Student: The target is a bacterial polymerase beta nucleotidyltransferase domain-containing protein: MLQVSATDKILFEIVERIRKFLDPERVILFGSRARGSAQPESDFDLLVIKKSDQPRYKRSAPLYTALADLPVEVEVMVYTPDEVREWSQVPQAFITTALREGKVLYEK

The starting nanobody, numbered sequentially along its chain, is: QVQLQESGGGLVQPGGSLRLSCAASGFTISDYAMNWVRQAPGEGREWVSSIGVIGGTTYYADSVKGRFTIARDNVKNTLYLLMDSLKSDDTAVYYCARSRMFEYRSLDDFDSWGQGTQVTVSS

Computed backbone of the complex, before any changes:
């Protein structure tokens, strides 16, 4: 119970920073923490959905700056709504698996 | 279209029990934090209970803790509030609400509401 509360405090801070910095459509937790199999030292794996004209590998850099002083490791990927729609019909694609296993932390 | 429809309210004697239901459509209930809120006549809205996204953790207002149980059935896409040991102070319209955030912080985070179901506890 207290461990879940401490994790929730960190997640809330992460989400608030992402909201203020990027104004995303959605923030999704995936990976071991979404599955309930995480260790205390596990990364926070986040999928952020937001329109962007940049290639995918460049979209997350500003978020790492915004999250830099948090005491946890955060992995952030930014996909556009169009990319989510495009890949939603590919069952074994990474994005489709992340959406299926993920937990919505925020939706605009 | 996101929709929430409450049912199961009614008239009950003090000490009695009720189960409220909230049928959800247009989204998968397990993907969002879900909430019960009530409003007594002439009062503001009071948060009652939440069930979170991560781990399904449940939260209760102090006024209902130990007496109410929130639960969801992912197969039926339905949220429940099991109310035991009802008191006259529990008389209110009960609303189901979906949160845009993964846990309860403020009623302002609730982006979808049902129309409510009346619960009346009276002898």
């Amino acid at each position: 119970m207290l461990q879940v509360s401490a994790t929730d405090k960190i997640l809330f801070e992460i989400v608030e920073r992402i909201r203020k910095f990027l104004d995303p459509e959605r923030v999704i937790l995936f990976g071991s923490r979404a599955r309930g199999s995480a260790q205390p030292e596990s990364d926070f794996d986040l999928l952020v959905i937001k329109k962007s004209d940049q290639p995918r590998y460049k979209r997350s850099a500003p978020l790492y700056t915004a999250l830099a002083d948090l005491p946890v490791e955060v992995e952030v990927m930014v996909y556009t709504p169009d990319e989510v729609r495009e890949w939603s019909q590919v069952p074994q694609a990474f994005i489709t698996t992340a959406l299926r296993e993920g937990k919505v932390l925020y939706e605009k | 279209q996101v929709q929430l429809q409450e049912s199961g309210g009614g008239l009950v004697q003090p000490g009695g029990s009720l189960r409220l239901s909230c049928a959800a459509s247009g989204f998968t209930i397990s993907d969002y934090a879900m909430n019960w809120v009530r409003q007594a006549p002439g009062e503001g809205r009071e948060w009652v209970s939440s069930i979170g996204v991560i781990g399904g953790t449940t939260y209760y207002a102090d006024s209902v803790k130990g007496r109410f149980t929130i639960a969801r059935d992912n197969v039926k896409n339905t949220l429940y509030l099991l109310m035991d040991s009802l008191k006259s102070d529990d008389t209110a319209v009960y609303y189901c609400a979906r949160s845009r955030m993964f846990e309860y912080r403020s009623l302002d985070d609730f982006d979808s509401w049902g129309q409510g179901t009346q619960v009346t506890v009276s002898s």

Tutor: All structures and effects of edits described here come from computational predictions, not measurements.

Student: Can I order Y32E without worrying about losing binding?

Tutor: No, predicted binding drops. The binder's Tyr32, in CDR1, rests against target Val104 and Glu107 and hydrogen-bonds to the latter. The variant has no reliable pose, plausibly because glutamate removes the ring and puts one negative charge beside another.

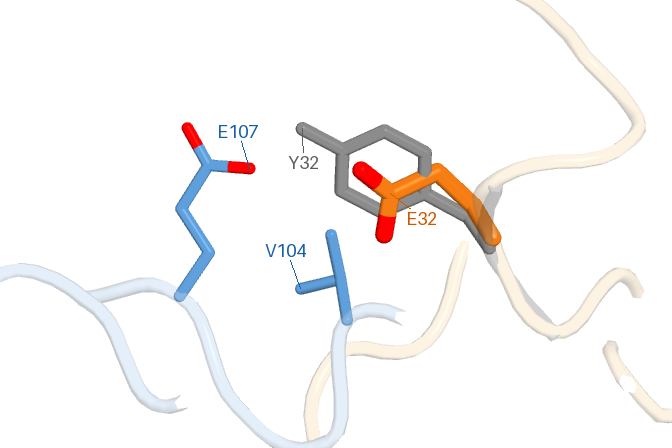
Y32E is laid onto the parent's pose, with the old side chain gray, the new one orange and target Val104 and Glu107 blue. These views use one predicted model apiece and draw its polar contacts as dashes; some don't hold up in repeat predictions, and the text doesn't count them.

Student: Describe how the F102I variant binds compared with the parent sequence.

Tutor: It is predicted to bind more weakly. In CDR3, Phe102 touches target Asp8, Leu11, Phe12 and Leu105, and pairs backbones with Leu105. With isoleucine the complex becomes uncertain, so the contacts cannot show what goes wrong.

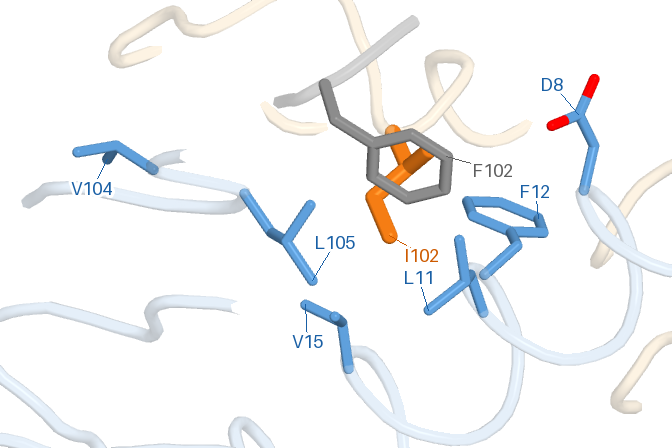
F102I is shown with target Asp8, Leu11, Phe12 and Leu105.

Student: Does combining R98Y, R100E and R105V improve on the parent sequence?

Tutor: No, computed binding declines. Among these CDR3 arginines, Arg98 grazes target Glu107, Arg100 lies against target Tyr106 and pairs backbones with Glu107, and Arg105 touches target Phe12 and forms a salt bridge with Glu16. No dependable pose remains. Losing positive charge near these glutamates may hurt, but no single edit can be blamed.

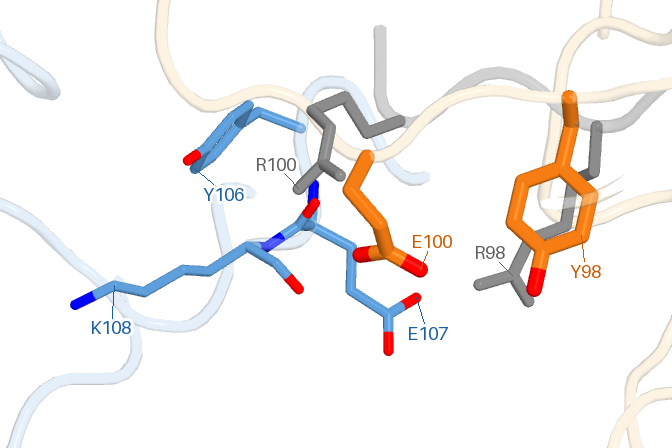
R100E and R98Y are laid onto the parent's pose beside target Tyr106, Glu107 and Lys108.

Student: Evaluate the joint effect of V53W, R100W and M101S on affinity.

Tutor: Predicted affinity decreases. In the parent, Val53 in CDR2 meets target Lys103, Arg100 meets target Tyr106, and Met101 covers target Phe12, Val15 and Tyr106. The variant cannot be placed with confidence. The tryptophans may crowd the interface, or serine may leave that hydrophobic patch bare.

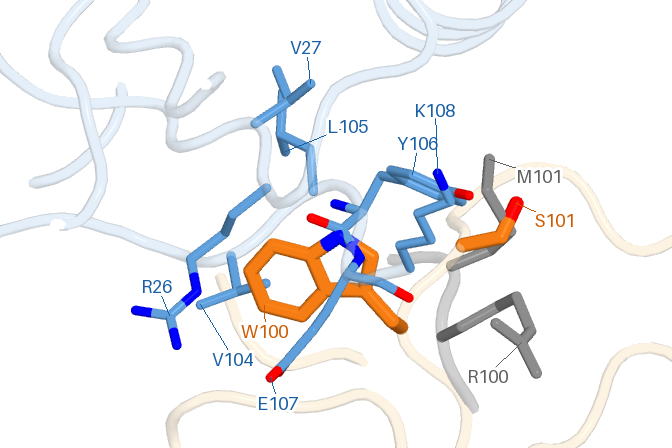
R100W and M101S are laid onto the parent's pose near target Leu105, Tyr106 and Glu107.

Student: Suppose someone swaps in R105Y. Is that an upgrade?

Tutor: No, a predicted downgrade. The binder's Arg105 leans on target Phe12 and pairs with Glu16, although the target's positive Arg19 is nearby. Tyrosine leaves the pose unresolved. It cannot make that salt bridge, and its rigid ring may fit poorly.

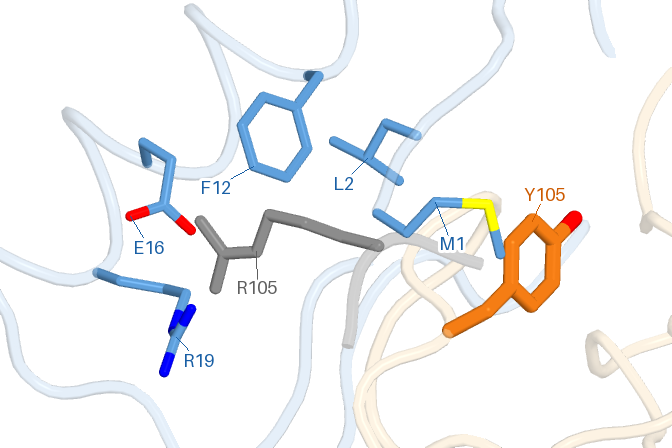
R105Y is shown with target Phe12, Glu16 and Arg19.

Student: Can I order M101F without risking binding?

Tutor: Yes, binding is expected to improve. Phe101 in CDR3 keeps methionine's contacts with target Phe12, Val15 and Tyr106 and also reaches Arg19, while binder Glu103 gains contact with Phe12. The broader ring probably fills this partly aromatic patch better. M101F joins the parent sequence.

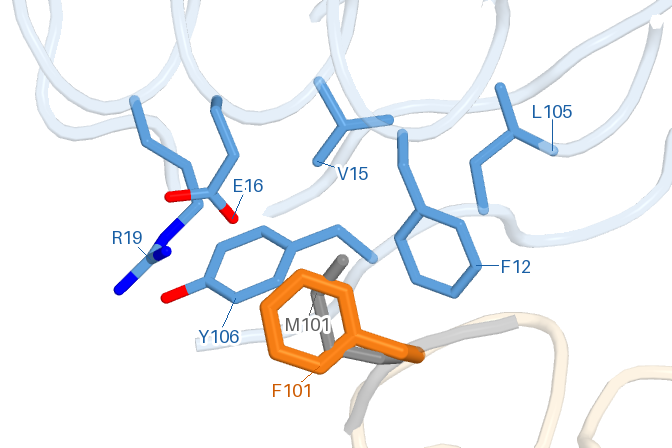
M101F is shown with target Phe12, Val15, Arg19 and Tyr106.

Student: How does D31N bind compared with that parent?

Tutor: More tightly, as modelled, so it is kept. Either CDR1 residue pairs backbones with target Val104. Now binder Ser30 gains a backbone hydrogen bond with target Lys103, and binder Arg98 a salt bridge with target Glu107, although CDR3 gives up some packing on target Tyr106, Val15 and Phe12. Removing the charge may help the loops settle along the target's strand.

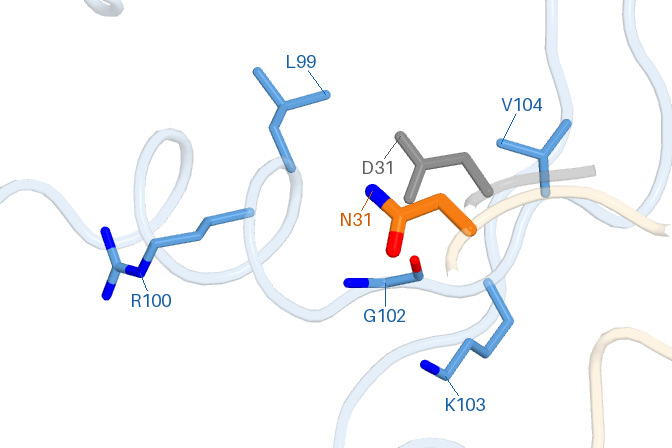
D31N is shown with target Gly102, Lys103 and Val104.

Student: Does the E103V version bind better than the parent sequence?

Tutor: Yes, predicted binding improves, and the edit is carried forward. Glu103 in CDR3 sits near the target's similarly charged Asp8, whereas valine nestles against target Val4 and Asp8. Binder Arg105 also trades its salt bridge with target Glu16 for contact with Phe12. Replacing repulsion with nonpolar packing is the likely benefit.

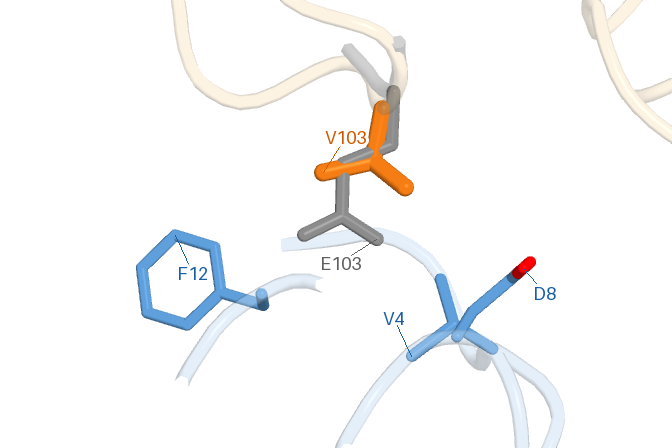
E103V is shown with target Val4, Asp8 and Phe12.

Student: Evaluate the effect of F102Y on affinity.

Tutor: Computed affinity decreases. Tyrosine keeps phenylalanine's contacts and adds hydrogen bonds to the backbone of target Asp8 and Phe12, while binder Arg105 regains its bridge to target Glu16. Those gains do not explain the decline, though burying a hydroxyl may cost more than its bonds repay.

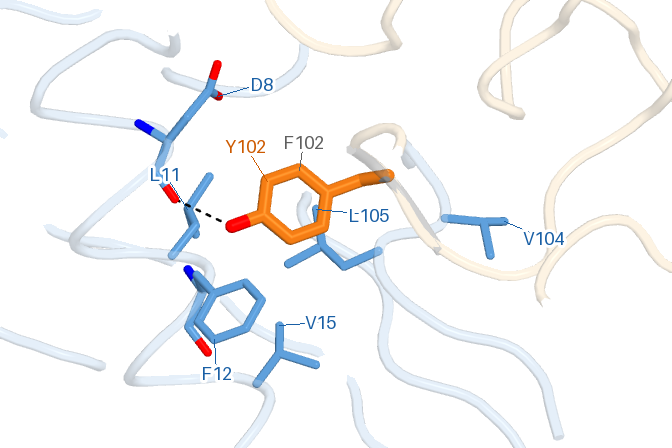
F102Y is shown with target Asp8, Leu11, Phe12 and Leu105.

Student: Would swapping in N31D be an upgrade?

Tutor: No, a downgrade in the predictions. The backbone bond with target Val104 survives, but binder Ser30 loses its bond with target Lys103, and binder Arg98 its bridge to target Glu107. Both arrive with asparagine and leave with it, which suggests that this position acts through other residues.

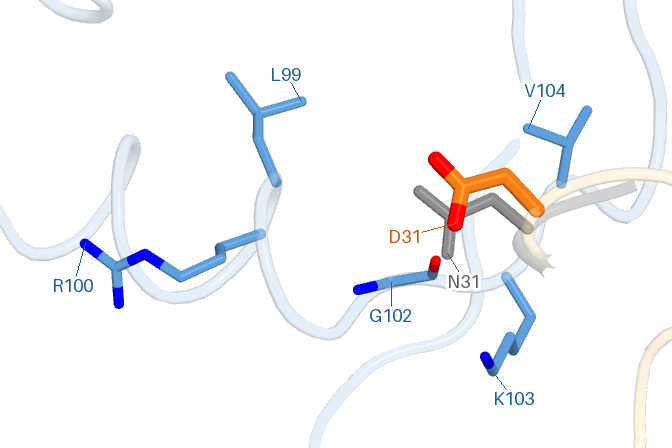
N31D is shown with target Gly102, Lys103 and Val104.

Student: Can I order F102V and expect to keep binding?

Tutor: Yes, predicted binding holds steady, though the parent sequence stays unchanged. Valine retains target Leu11 and Leu105, including the backbone bond, but lets go of Asp8 and Phe12. Binder Arg105 also leaves Phe12. New contacts may compensate: binder Asn31 bonds to the backbone of target Gly102, and binder Tyr59 engages target Val4 and Ser5. A ring appears dispensable in this parent.

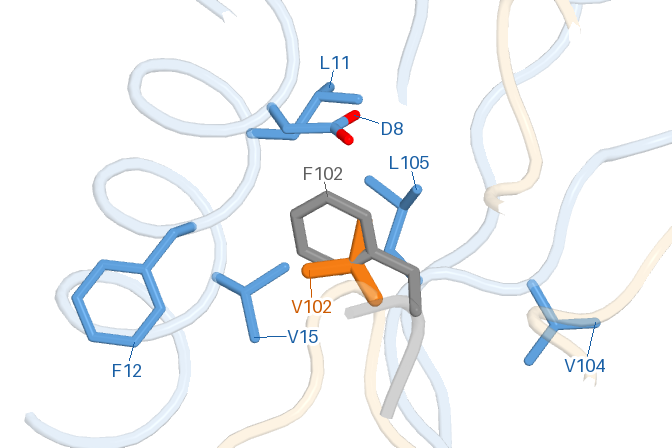
F102V is shown with target Asp8, Leu11, Phe12 and Leu105.

Student: Describe how R105W binds relative to the parent sequence.

Tutor: Far more weakly, by prediction. Tryptophan still touches target Phe12, adds Met1 and removes the charge near Arg19. However, binder Ser30 loses its bond with target Lys103, and binder Val103 loses target Asp8. The bulky ring may shift the rest of the interface.

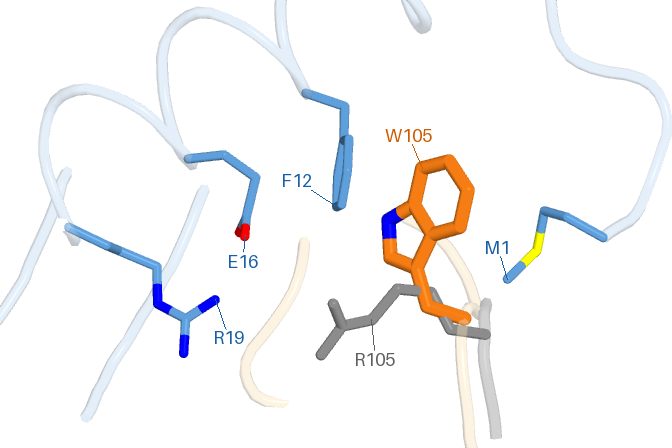
R105W is shown with target Met1, Phe12, Glu16 and Arg19.

Student: Does R105I improve binding over the parent sequence?

Tutor: No, modelled binding is on a par, and arginine stays. Isoleucine keeps the contact with target Phe12 without placing a charge near Arg19, while binder Val103 loses target Asp8. In this parent, a nonaromatic side chain against Phe12 seems able to serve without a charge.

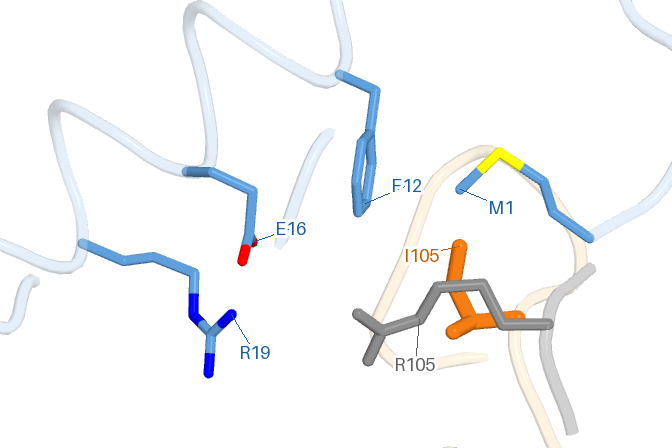
R105I is shown with target Phe12, Glu16 and Arg19.

Student: Evaluate I29V, G52S and F102P together.

Tutor: Predicted affinity increases, and all three enter the parent sequence. CDR1 position 29 makes no lasting contact before or after, while Ser52 in CDR2 brushes target Asp8 where glycine has no steady partner. Pro102 sits against target Leu11, Val15 and Leu105, giving up Asp8, Phe12 and the backbone bond with Leu105, consistent with proline's lack of an amide hydrogen. Binder Asn31 gains a hydrogen bond to target Lys103, and binder Ile54 reaches target Leu11 and Lys103. Proline may stiffen CDR3 usefully, but no variant isolates its contribution.

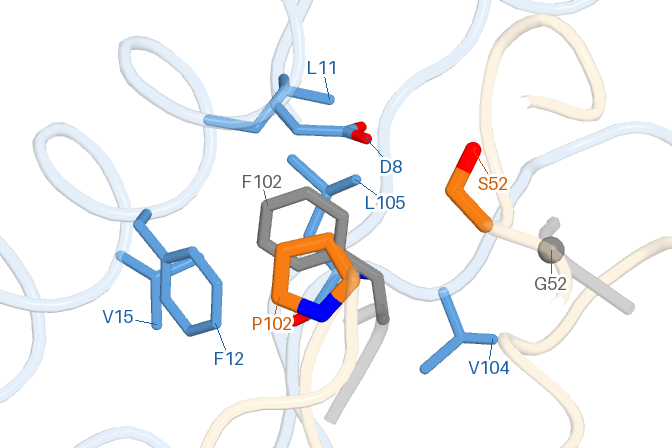
F102P and G52S are shown with target Asp8, Leu11, Val15 and Leu105.

Student: Suppose someone introduces R100Y. Is that an upgrade?

Tutor: No, a large predicted downgrade. Tyrosine preserves arginine's packing and backbone bond with target Glu107 and adds Tyr106. Meanwhile, binder Phe101 trades target Arg19 for Glu16, and binder Arg105 loses target Phe12. The lost positive charge or a shifted CDR3 may matter, but the contacts hardly account for so large a drop.

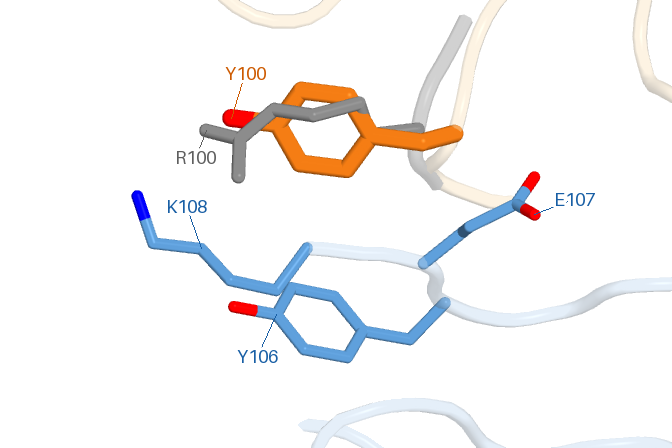
R100Y is shown with target Tyr106, Glu107 and Lys108.

Student: Can I order R98K without losing binding?

Tutor: Yes, binding is expected to hold steady. Lysine makes the same salt bridge with target Glu107, suggesting that positive charge is what counts here. The parent sequence keeps Arg98.

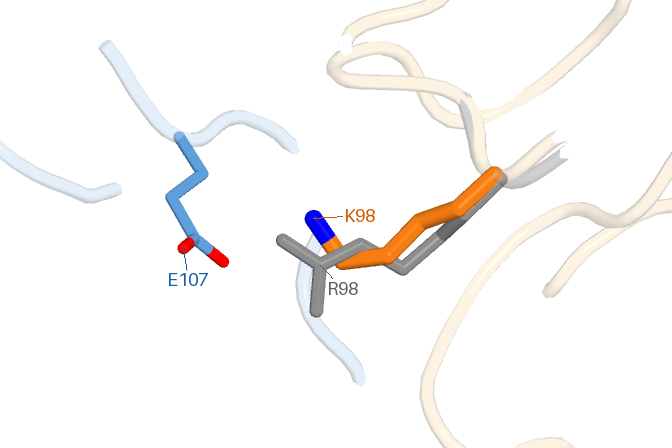
R98K is shown with target Glu107.

Student: How does V53W alone compare with the parent sequence?

Tutor: It is predicted to bind much more weakly. Binder Val53 rests against target Lys103, and tryptophan yields no trustworthy pose, probably for lack of room. It may also contribute to the decline seen when it accompanies R100W and M101S.

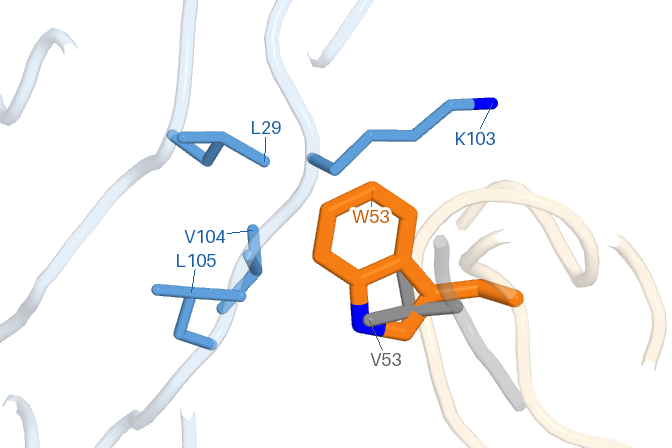
V53W is shown with target Leu29, Lys103, Val104 and Leu105.

Student: Does the Y59F version improve on the parent sequence?

Tutor: No, computed binding declines. Tyr59 in CDR2 touches target Leu2 and Val4 and hydrogen-bonds to Asp8 and the backbone of Ser5. Phenylalanine, lacking the hydroxyl, keeps only Leu2. Binder Arg98 also loses its bridge to target Glu107, and binder Pro102 loses target Leu11 and Val15, although binder Arg100 gains a bond to target Tyr106. The hydroxyl seems to help hold the whole binder in position.

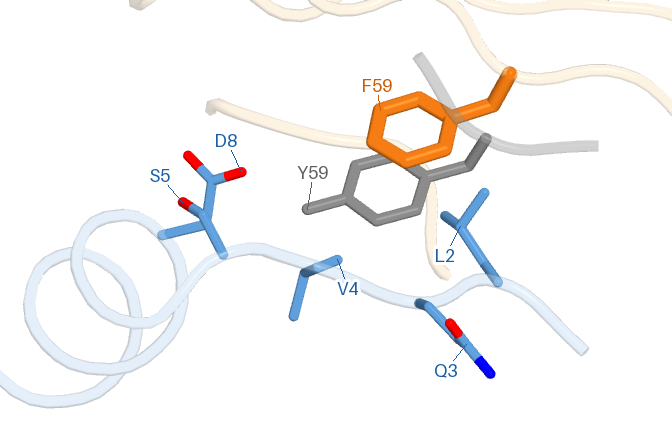
Y59F is shown with target Leu2, Val4, Ser5 and Asp8.

Student: Evaluate the effect of S30Y on affinity.

Tutor: No discernible effect is predicted, so serine stays. Ser30 in CDR1 has a backbone hydrogen bond with target Lys103, which tyrosine only skims. A new hydrogen bond between binder Arg100 and target Tyr106 may offset the loss.

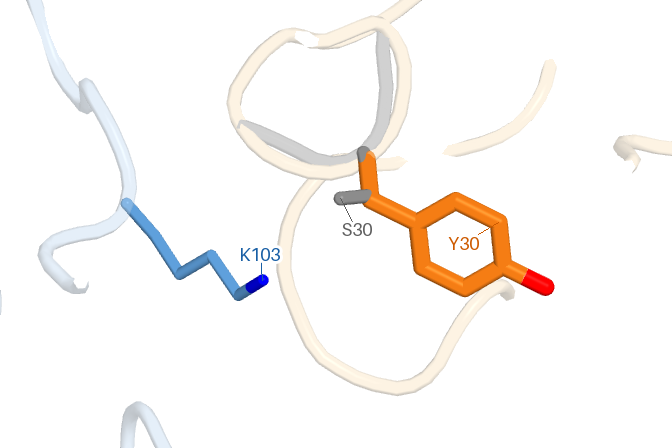
S30Y is shown with target Lys103.

Student: Which design comes out best overall?

Tutor: The one carrying I29V, D31N, G52S, M101F, F102P and E103V. Its interface is confidently modelled, and its predicted binding is far better than the starting design's.

Its sequence is: QVQLQESGGGLVQPGGSLRLSCAASGFTVSNYAMNWVRQAPGEGREWVSSISVIGGTTYYADSVKGRFTIARDNVKNTLYLLMDSLKSDDTAVYYCARSRFPVYRSLDDFDSWGQGTQVTVSS

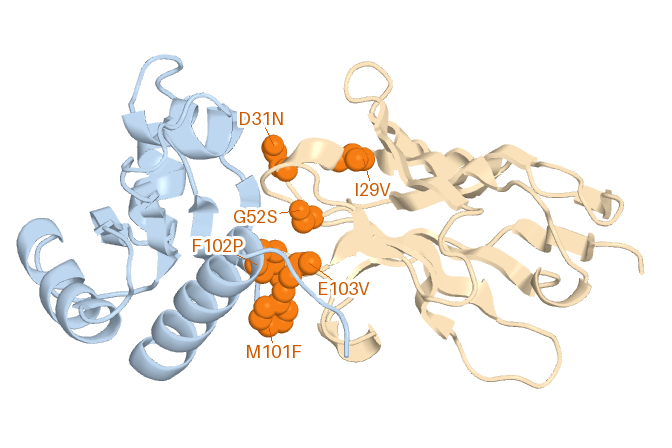
The final complex is shown with the target pale blue, the binder pale orange and the side chains that differ from the start as orange spheres.

Student: What does this target want from a binder?

Tutor: Across the target's helical face and adjoining strand, the predictions favor hydrophobic CDR3 residues. An aromatic ring at binder position 101 covers target Phe12, Val15, Arg19 and Tyr106, and a small nonpolar residue at binder position 103 suits target Asp8. Binder position 102 meets target Leu11 and Leu105, with proline favored as part of a combined change. Valine matches phenylalanine there, yet tyrosine does worse, as does isoleucine in the starting design, so size alone is no guide.

Along the target's strand from Lys103 to Glu107, they favor a binder with neutral Asn31, aromatic Tyr32, compact Val53, a positive charge at 98 and arginine at 100, with backbone hydrogen bonds from positions 31 and 100. Near the target's N-terminus, they favor binder Tyr59, whose hydroxyl can bond to target Ser5 and Asp8.

In the binder, the predictions argue against acidic residues at 31, 32 and 103, against removing the hydroxyl at 59, and against bulky aromatic rings at 53, 100 and 105, even where a ring adds a contact of its own.